Biochemist: What is the target, and what does the starting design look like?

Structural biologist: The target is an MmcQ/YjbR family DNA-binding protein from Undibacterium, and the binder is a helical minibinder of 69 residues. Every structure and outcome here is computed rather than measured.

Biochemist: So the target sequence is: MDFNLARDFCSRLPGAVVETKWGSDLVFSVGKKMFAVSWLRDDVLRNFSFKVEDQRFLEFTDRPHIVPAPYMARAKWIQVVDAMAMSDAEALELLQASYNLIFSRLTKKLQREITHE

And the starting binder is: NEEDEELLDEILSILDDMEEVFEMIEDFFEEAQEGKVSEEEFEYRMEYFFESFMEIVKRAIKILKKALR

Predicted starting complex, target first:
Amino acid sequence: MDFNLARDFCSRLPGAVVETKWGSDLVFSVGKKMFAVSWLRDDVLRNFSFKVEDQRFLEFTDRPHIVPAPYMARAKWIQVVDAMAMSDAEALELLQASYNLIFSRLTKKLQREITHE
Amino acid sequence: NEEDEELLDEILSILDDMEEVFEMIEDFFEEAQEGKVSEEEFEYRMEYFFESFMEIVKRAIKILKKALR
């Protein structure tokens, strides 16, 4: 998983906002709700965290280089701590899924505003 | 009617956000009790939780005022 490719992908999702929080975390949000977080240190993205479906959480956290996201395990966020944890294709699919999970929890009015419906 | 549906949607969204923030707070305090959190990180996370909670309260007040009119 290329963390720079993941950052670019998340930044291009509809209504995505990127900001730095908690000192050095890049936080990706839609409708003011986070859907991905990456630790940026020395201009290098060190990990990538995002939400997964509840029923798949243990599947992912059983893999090498994937752990429950710190402080967000109950919310079923995983943290990819090494680029070797998954392919780019799987990573982008899962990041899209994280976005969709968070987007679906927004009000219908806000969803329509973001998609221009 | 459409206004009632939008109001209910907003209320449900607020309740979902509250539950999510409380779950994150619970996870955070469990890790802090285990000594896994530095003082600097504790301060940053507490600020985030407070801001998130205050935003939810402001939304709840706005919605309650609409519902009582």

How does it sit?

Structural biologist: Its acid-rich first helix runs from the target's K108 and T107, past R105 and K33, to R74 and Y71. Its second helix lies against the target's loop residues W22 and Y71.

Biochemist: What does E31R+R45E do, with one mutation in each helix?

Structural biologist: Predicted affinity decreases. E31 hydrogen-bonded to the backbone of target Y71, and R45 lay against target W22 and Y71. The mutant has no reliable placement. Arginine suits aromatic rings better than glutamate does, but either mutation could be responsible.

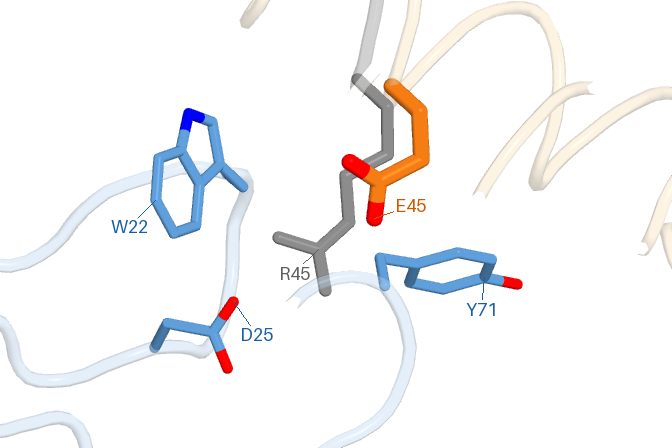
R45E near target W22, D25 and Y71, with the old side chain gray, the new one orange and target residues blue. Only one of the repeated predictions is pictured each time, with dashes for its possible hydrogen bonds; only those that persist from model to model count as bonds in the text.

Biochemist: And F28L+E31Y+E41D?

Structural biologist: The calculation rates it about the same, so we keep the starting design. L28 still meets target Y71. Y31 gives up the backbone hydrogen bond but rests against target P70 and Y71, while the shorter D41 hardly reaches Y71. Gains and losses may cancel.

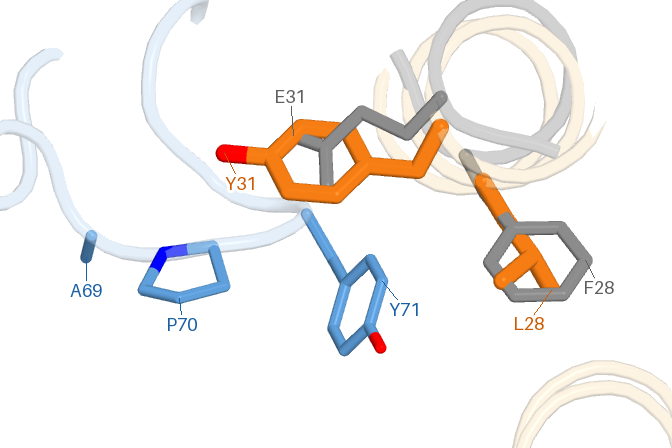
E31Y and F28L beside target A69, P70 and Y71.

Biochemist: What about Y48D, in the second helix?

Structural biologist: Predicted affinity increases, making this the running best. The tyrosine leaned on target W22 and M34. Aspartate keeps touching W22, hydrogen-bonds to it and forms a salt bridge with target K21. These polar partners seem worth more than the ring's bulk.

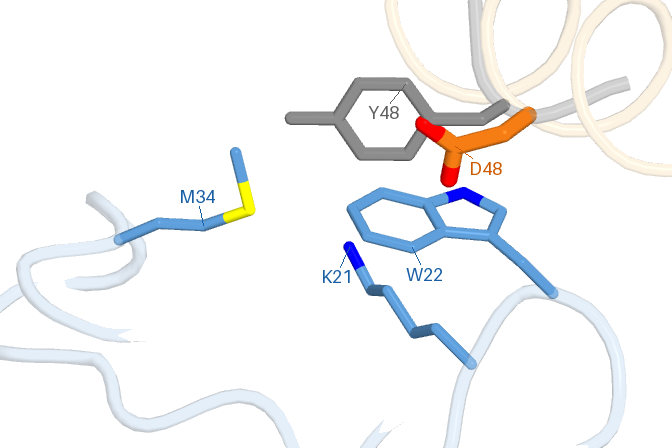
Y48D with target K21, W22 and M34.

Biochemist: Then L12R+V37S?

Structural biologist: It is more likely to bind, by the model, and both mutations carry forward. L12 had no lasting target contact, whereas arginine hydrogen-bonds to the backbone of target R105. In the binder's loop, S37 only grazes target Y71, which valine lay against. The new bond is a plausible cause, though not isolated.

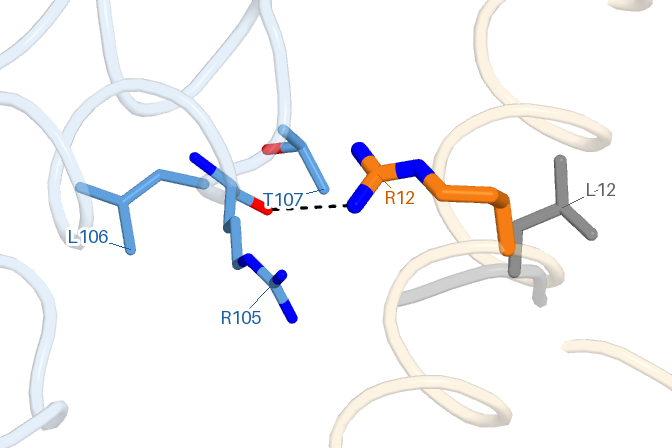
L12R beside target R105, L106 and T107.

Biochemist: How does E23A+D27E compare, in the first helix?

Structural biologist: Predicted affinity is essentially unchanged, and the running best stands. A23 nearly loses touch with target R74. The longer E27 keeps the backbone hydrogen bonds to target A73 and R74 and adds M72, but gives up the salt bridge with R74. It looks like an even trade.

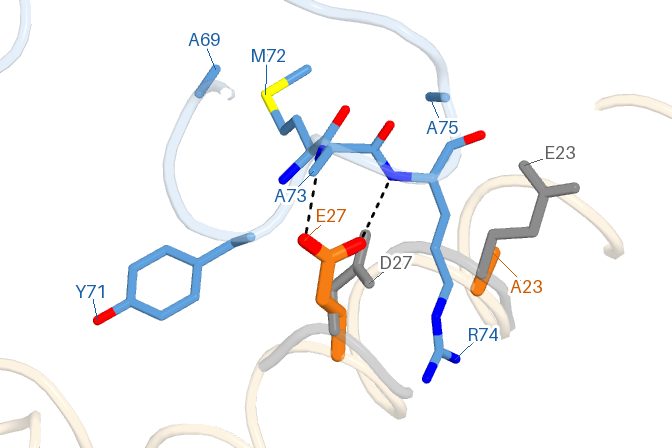
D27E and E23A near target Y71, M72, A73 and R74.

Biochemist: What happens with E6A+E10K?

Structural biologist: The calculation strongly disfavors it. In the running best, E6 pairs with target R112 and E10 touches target T107. The mutant cannot be placed with confidence. Removing two acids and adding a lysine probably suits this basic stretch of target poorly.

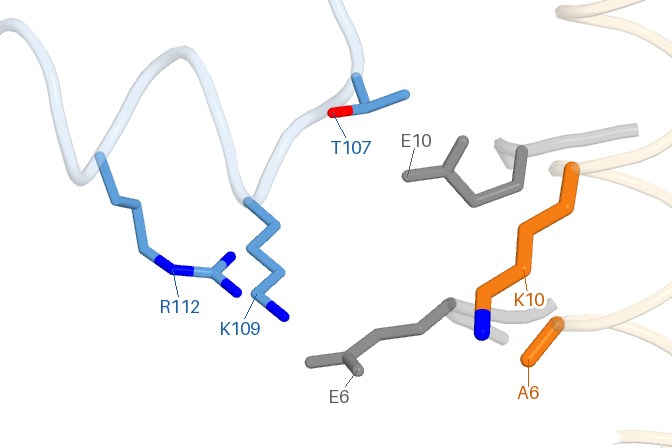
E6A and E10K near target T107, K109 and R112, with the mutant laid onto the earlier design's pose.

Biochemist: And E6Q+D17E+D48Y?

Structural biologist: Predicted affinity falls steeply. E6, D17 and D48 formed salt bridges with target R112, K33 and K21, respectively, and now no dependable pose emerges. D17E keeps its charge, while the other mutations remove theirs. Returning to Y48 undoes an earlier gain, but the starting design held a pose with it, so that may be only part of the story.

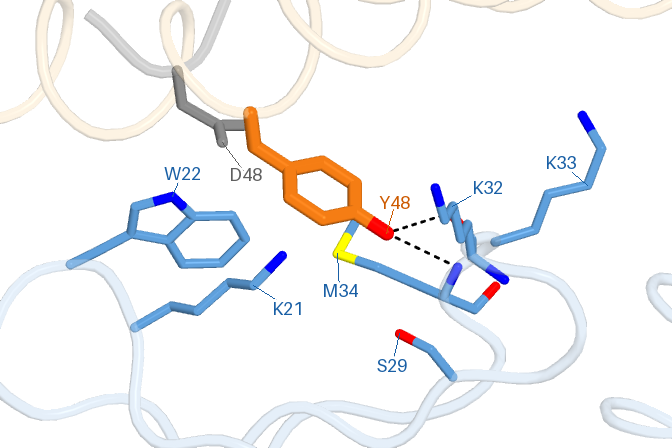
D48Y near target K21, W22, K33 and M34.

Biochemist: What of E23K+E31L+E41Q?

Structural biologist: The calculation favors it, and it becomes the running best. K23 lies along target R74 and A75. L31 loses a backbone hydrogen bond but keeps nonpolar contact with target P70 and Y71. Q41 moves its hydrogen bond from target Y71 to the backbone of target W22, and binder S37 now bonds to Y71. Meanwhile binder E20 loses its bridge to target K33, and D48 its hydrogen bond to W22. No single mutation can take the credit, but these three acids are evidently dispensable.

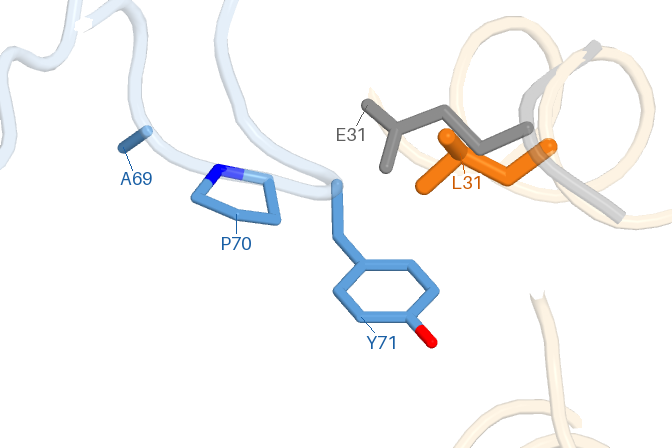
E31L beside target A69, P70 and Y71.

Biochemist: How does E6I+E10S+Q41L fare?

Structural biologist: By the model, it is far less likely to bind, and its position on the target is uncertain. Isoleucine cannot reproduce E6's salt bridge with target R112, nor leucine Q41's hydrogen bond to target W22. E10 only brushed target T107. Each mutant replacing E6 has lost its pose, which implicates that acid, although it never changes alone.

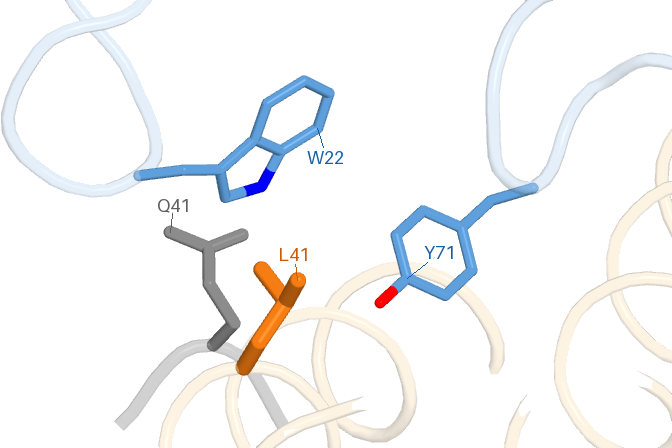
Q41L near target W22 and Y71.

Biochemist: What about S13F+Q41W?

Structural biologist: Predicted affinity decreases, so neither is kept. S13 skimmed the target, while phenylalanine presses against its K33, R105, L106 and T107. W41 rests on target Y71 but drops the backbone bond to W22. Binder D48 regains its hydrogen bond to target W22 and loses its bridge to K21. The added bulk apparently fails to repay the polar losses.

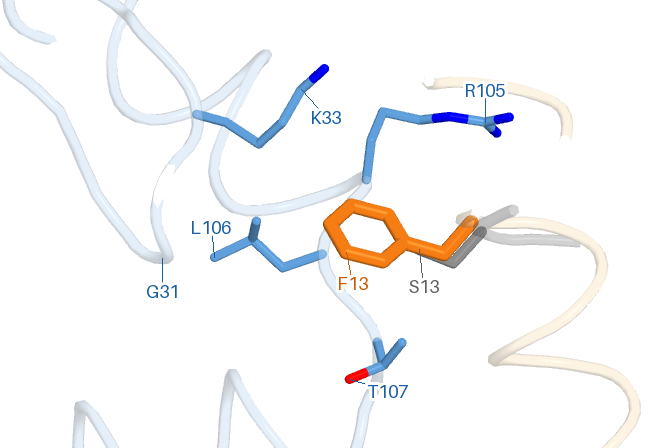
S13F among target K33, R105, L106 and T107.

Biochemist: And E20R by itself?

Structural biologist: It is far less likely to bind, by the model. E20 formed a salt bridge with target R105, and the mutant finds no convincing pose. Reversing the charge presumably turns attraction into repulsion.

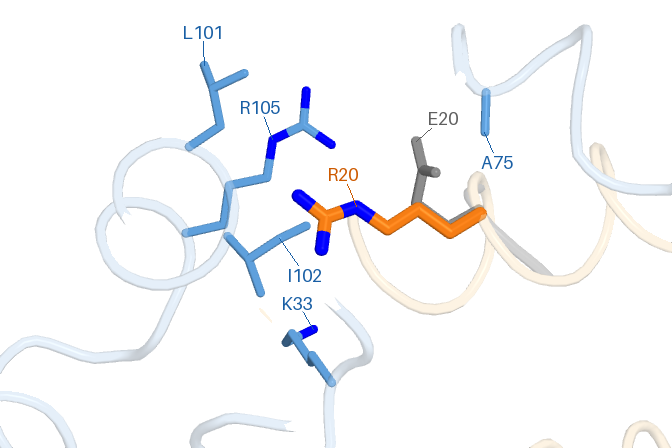
E20R near target K33 and R105, with the mutant laid onto the earlier design's pose.

Biochemist: What does D9W+L31I do?

Structural biologist: Predicted affinity drops sharply. D9 touched target T107 and hydrogen-bonded to the backbone of K108, whereas tryptophan merely leans on K108. I31 keeps target Y71 but loses P70. Binder R12 and S37 also lose their hydrogen bonds to the target. A small acid probably fits position 9 better, though isoleucine may share the blame.

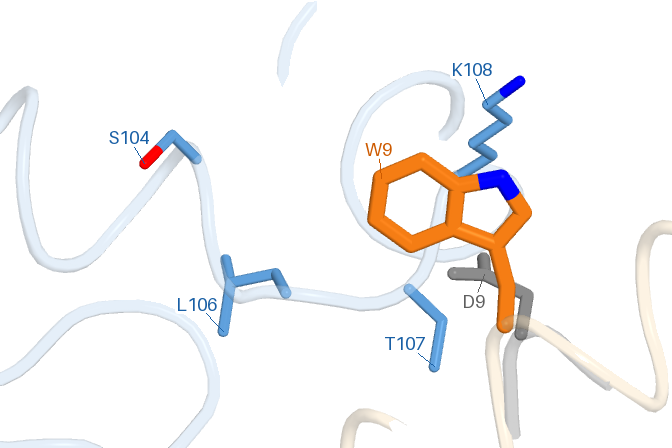
D9W near target S104, L106, T107 and K108.

Biochemist: How about S37F+R45F?

Structural biologist: This pair is heavily disfavored by the calculation. F37 touches target Y71 without serine's hydrogen bond. F45 makes no lasting target contact, where arginine spanned W22 and Y71, and binder Q41 loses its bond to W22. An aromatic ring seems a poor substitute for arginine's flexible reach.

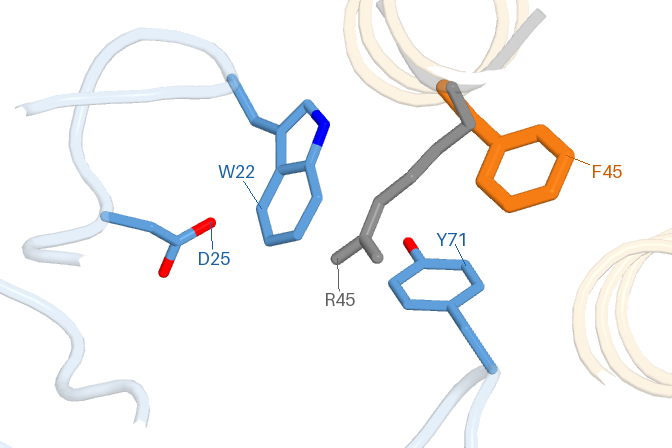
R45F near target W22, D25 and Y71.

Biochemist: What does E20Y give?

Structural biologist: A large decrease in predicted affinity. The salt bridge to target R105 cannot form, and the pose is again unreliable. Tyrosine is neutral, so repulsion alone cannot explain both results at position 20. Losing the acid is the likelier common cause, though both replacements are also bulkier.

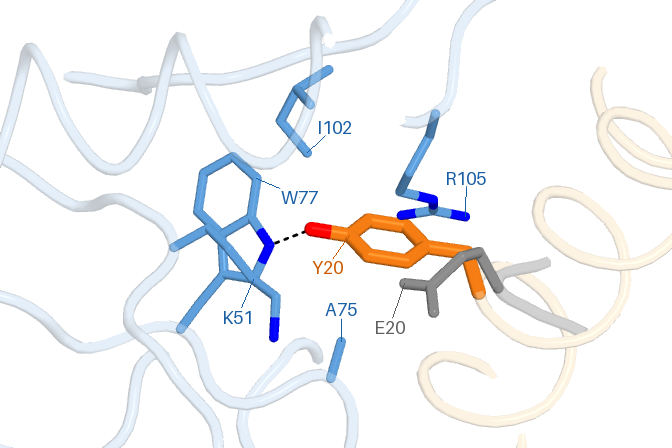
E20Y near target K51, W77, I102 and R105.

Biochemist: And S13V+F29L?

Structural biologist: The model finds it more likely to bind, so it is the new running best. V13 settles against target T107, which serine only skimmed, without phenylalanine's bulk. Binder R12 adds a backbone bond to target L106, D16 rests on target R105 and Q41 bonds to target D25, although some contacts with target M34 and M72 disappear. Neither residue at position 29 steadily touches the target, so contacts cannot explain any contribution from F29L.

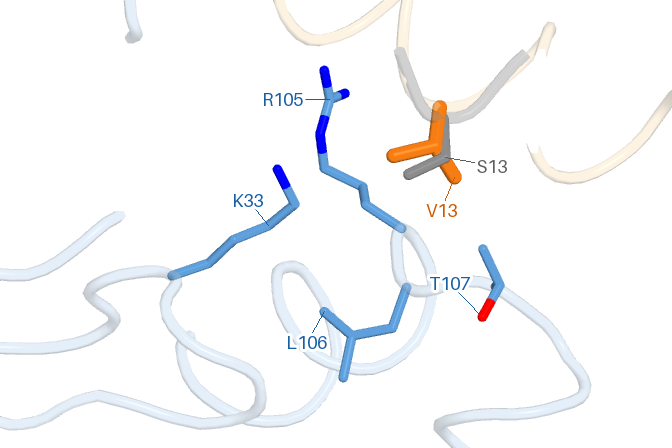
S13V beside target K33, R105, L106 and T107.

Biochemist: What happens with R12I+R45I?

Structural biologist: The calculation strongly disfavors it. Isoleucine at 12 cannot make arginine's hydrogen bonds to the backbone of target R105 and L106. I45 keeps target Y71 but loses W22. Binder Q41 also switches from target D25 to Y71, and F42 loses hold of Y71. Both arginines may matter, but their effects are not separated.

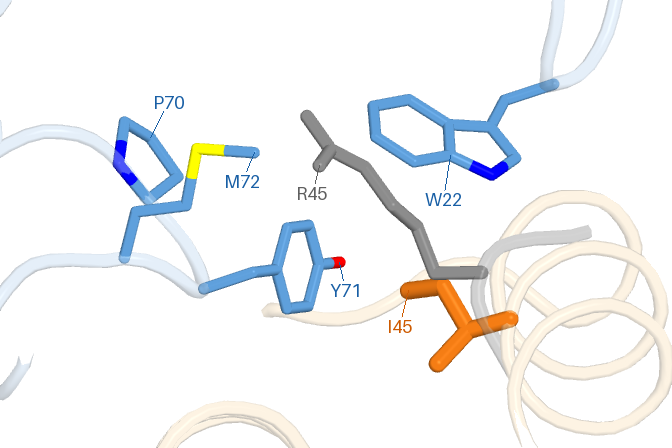
R45I near target W22, P70, Y71 and M72.

Biochemist: Which design is best overall?

Structural biologist: The one carrying L12R+S13V+E23K+F29L+E31L+V37S+E41Q+Y48D. Its predicted affinity is far above the starting design's, and its interface is modelled with confidence.

Its sequence is: NEEDEELLDEIRVILDDMEEVFKMIEDFLELAQEGKSSEEQFEYRMEDFFESFMEIVKRAIKILKKALR

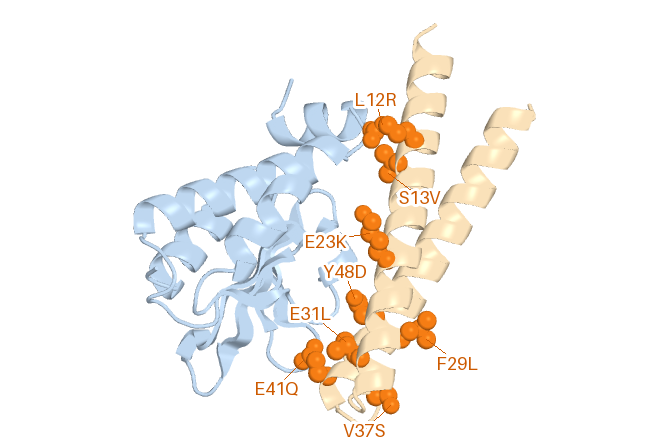
The whole final complex, with the target pale blue, the binder pale orange and side chains that differ from the start as orange spheres.

Biochemist: So what does this target want from a binder?

Structural biologist: The predictions favor acids facing its basic residues. Single mutations give the clearest support to binder E20 opposite target R105 and binder D48 opposite target K21. The favored design also pairs E6 with target R112, D17 with target K33, and E26, D27 and E30 with target R74.

Combined mutations suggest keeping hydrogen bonds to the target's backbone through D9, R12 and Q41, and a compact nonpolar residue at 13 against target T107. Around the target's Y71, they favor nonpolar contact from binder positions 28 and 31, with R45 reaching across to target W22. Positions 23, 28 and 31 tolerate some variety.

The calculations argue against removing the acids at 6, 20 and 48, replacing R45, or putting large aromatics at 9, 13, 37 and 41, though most of those changes appear only in combination.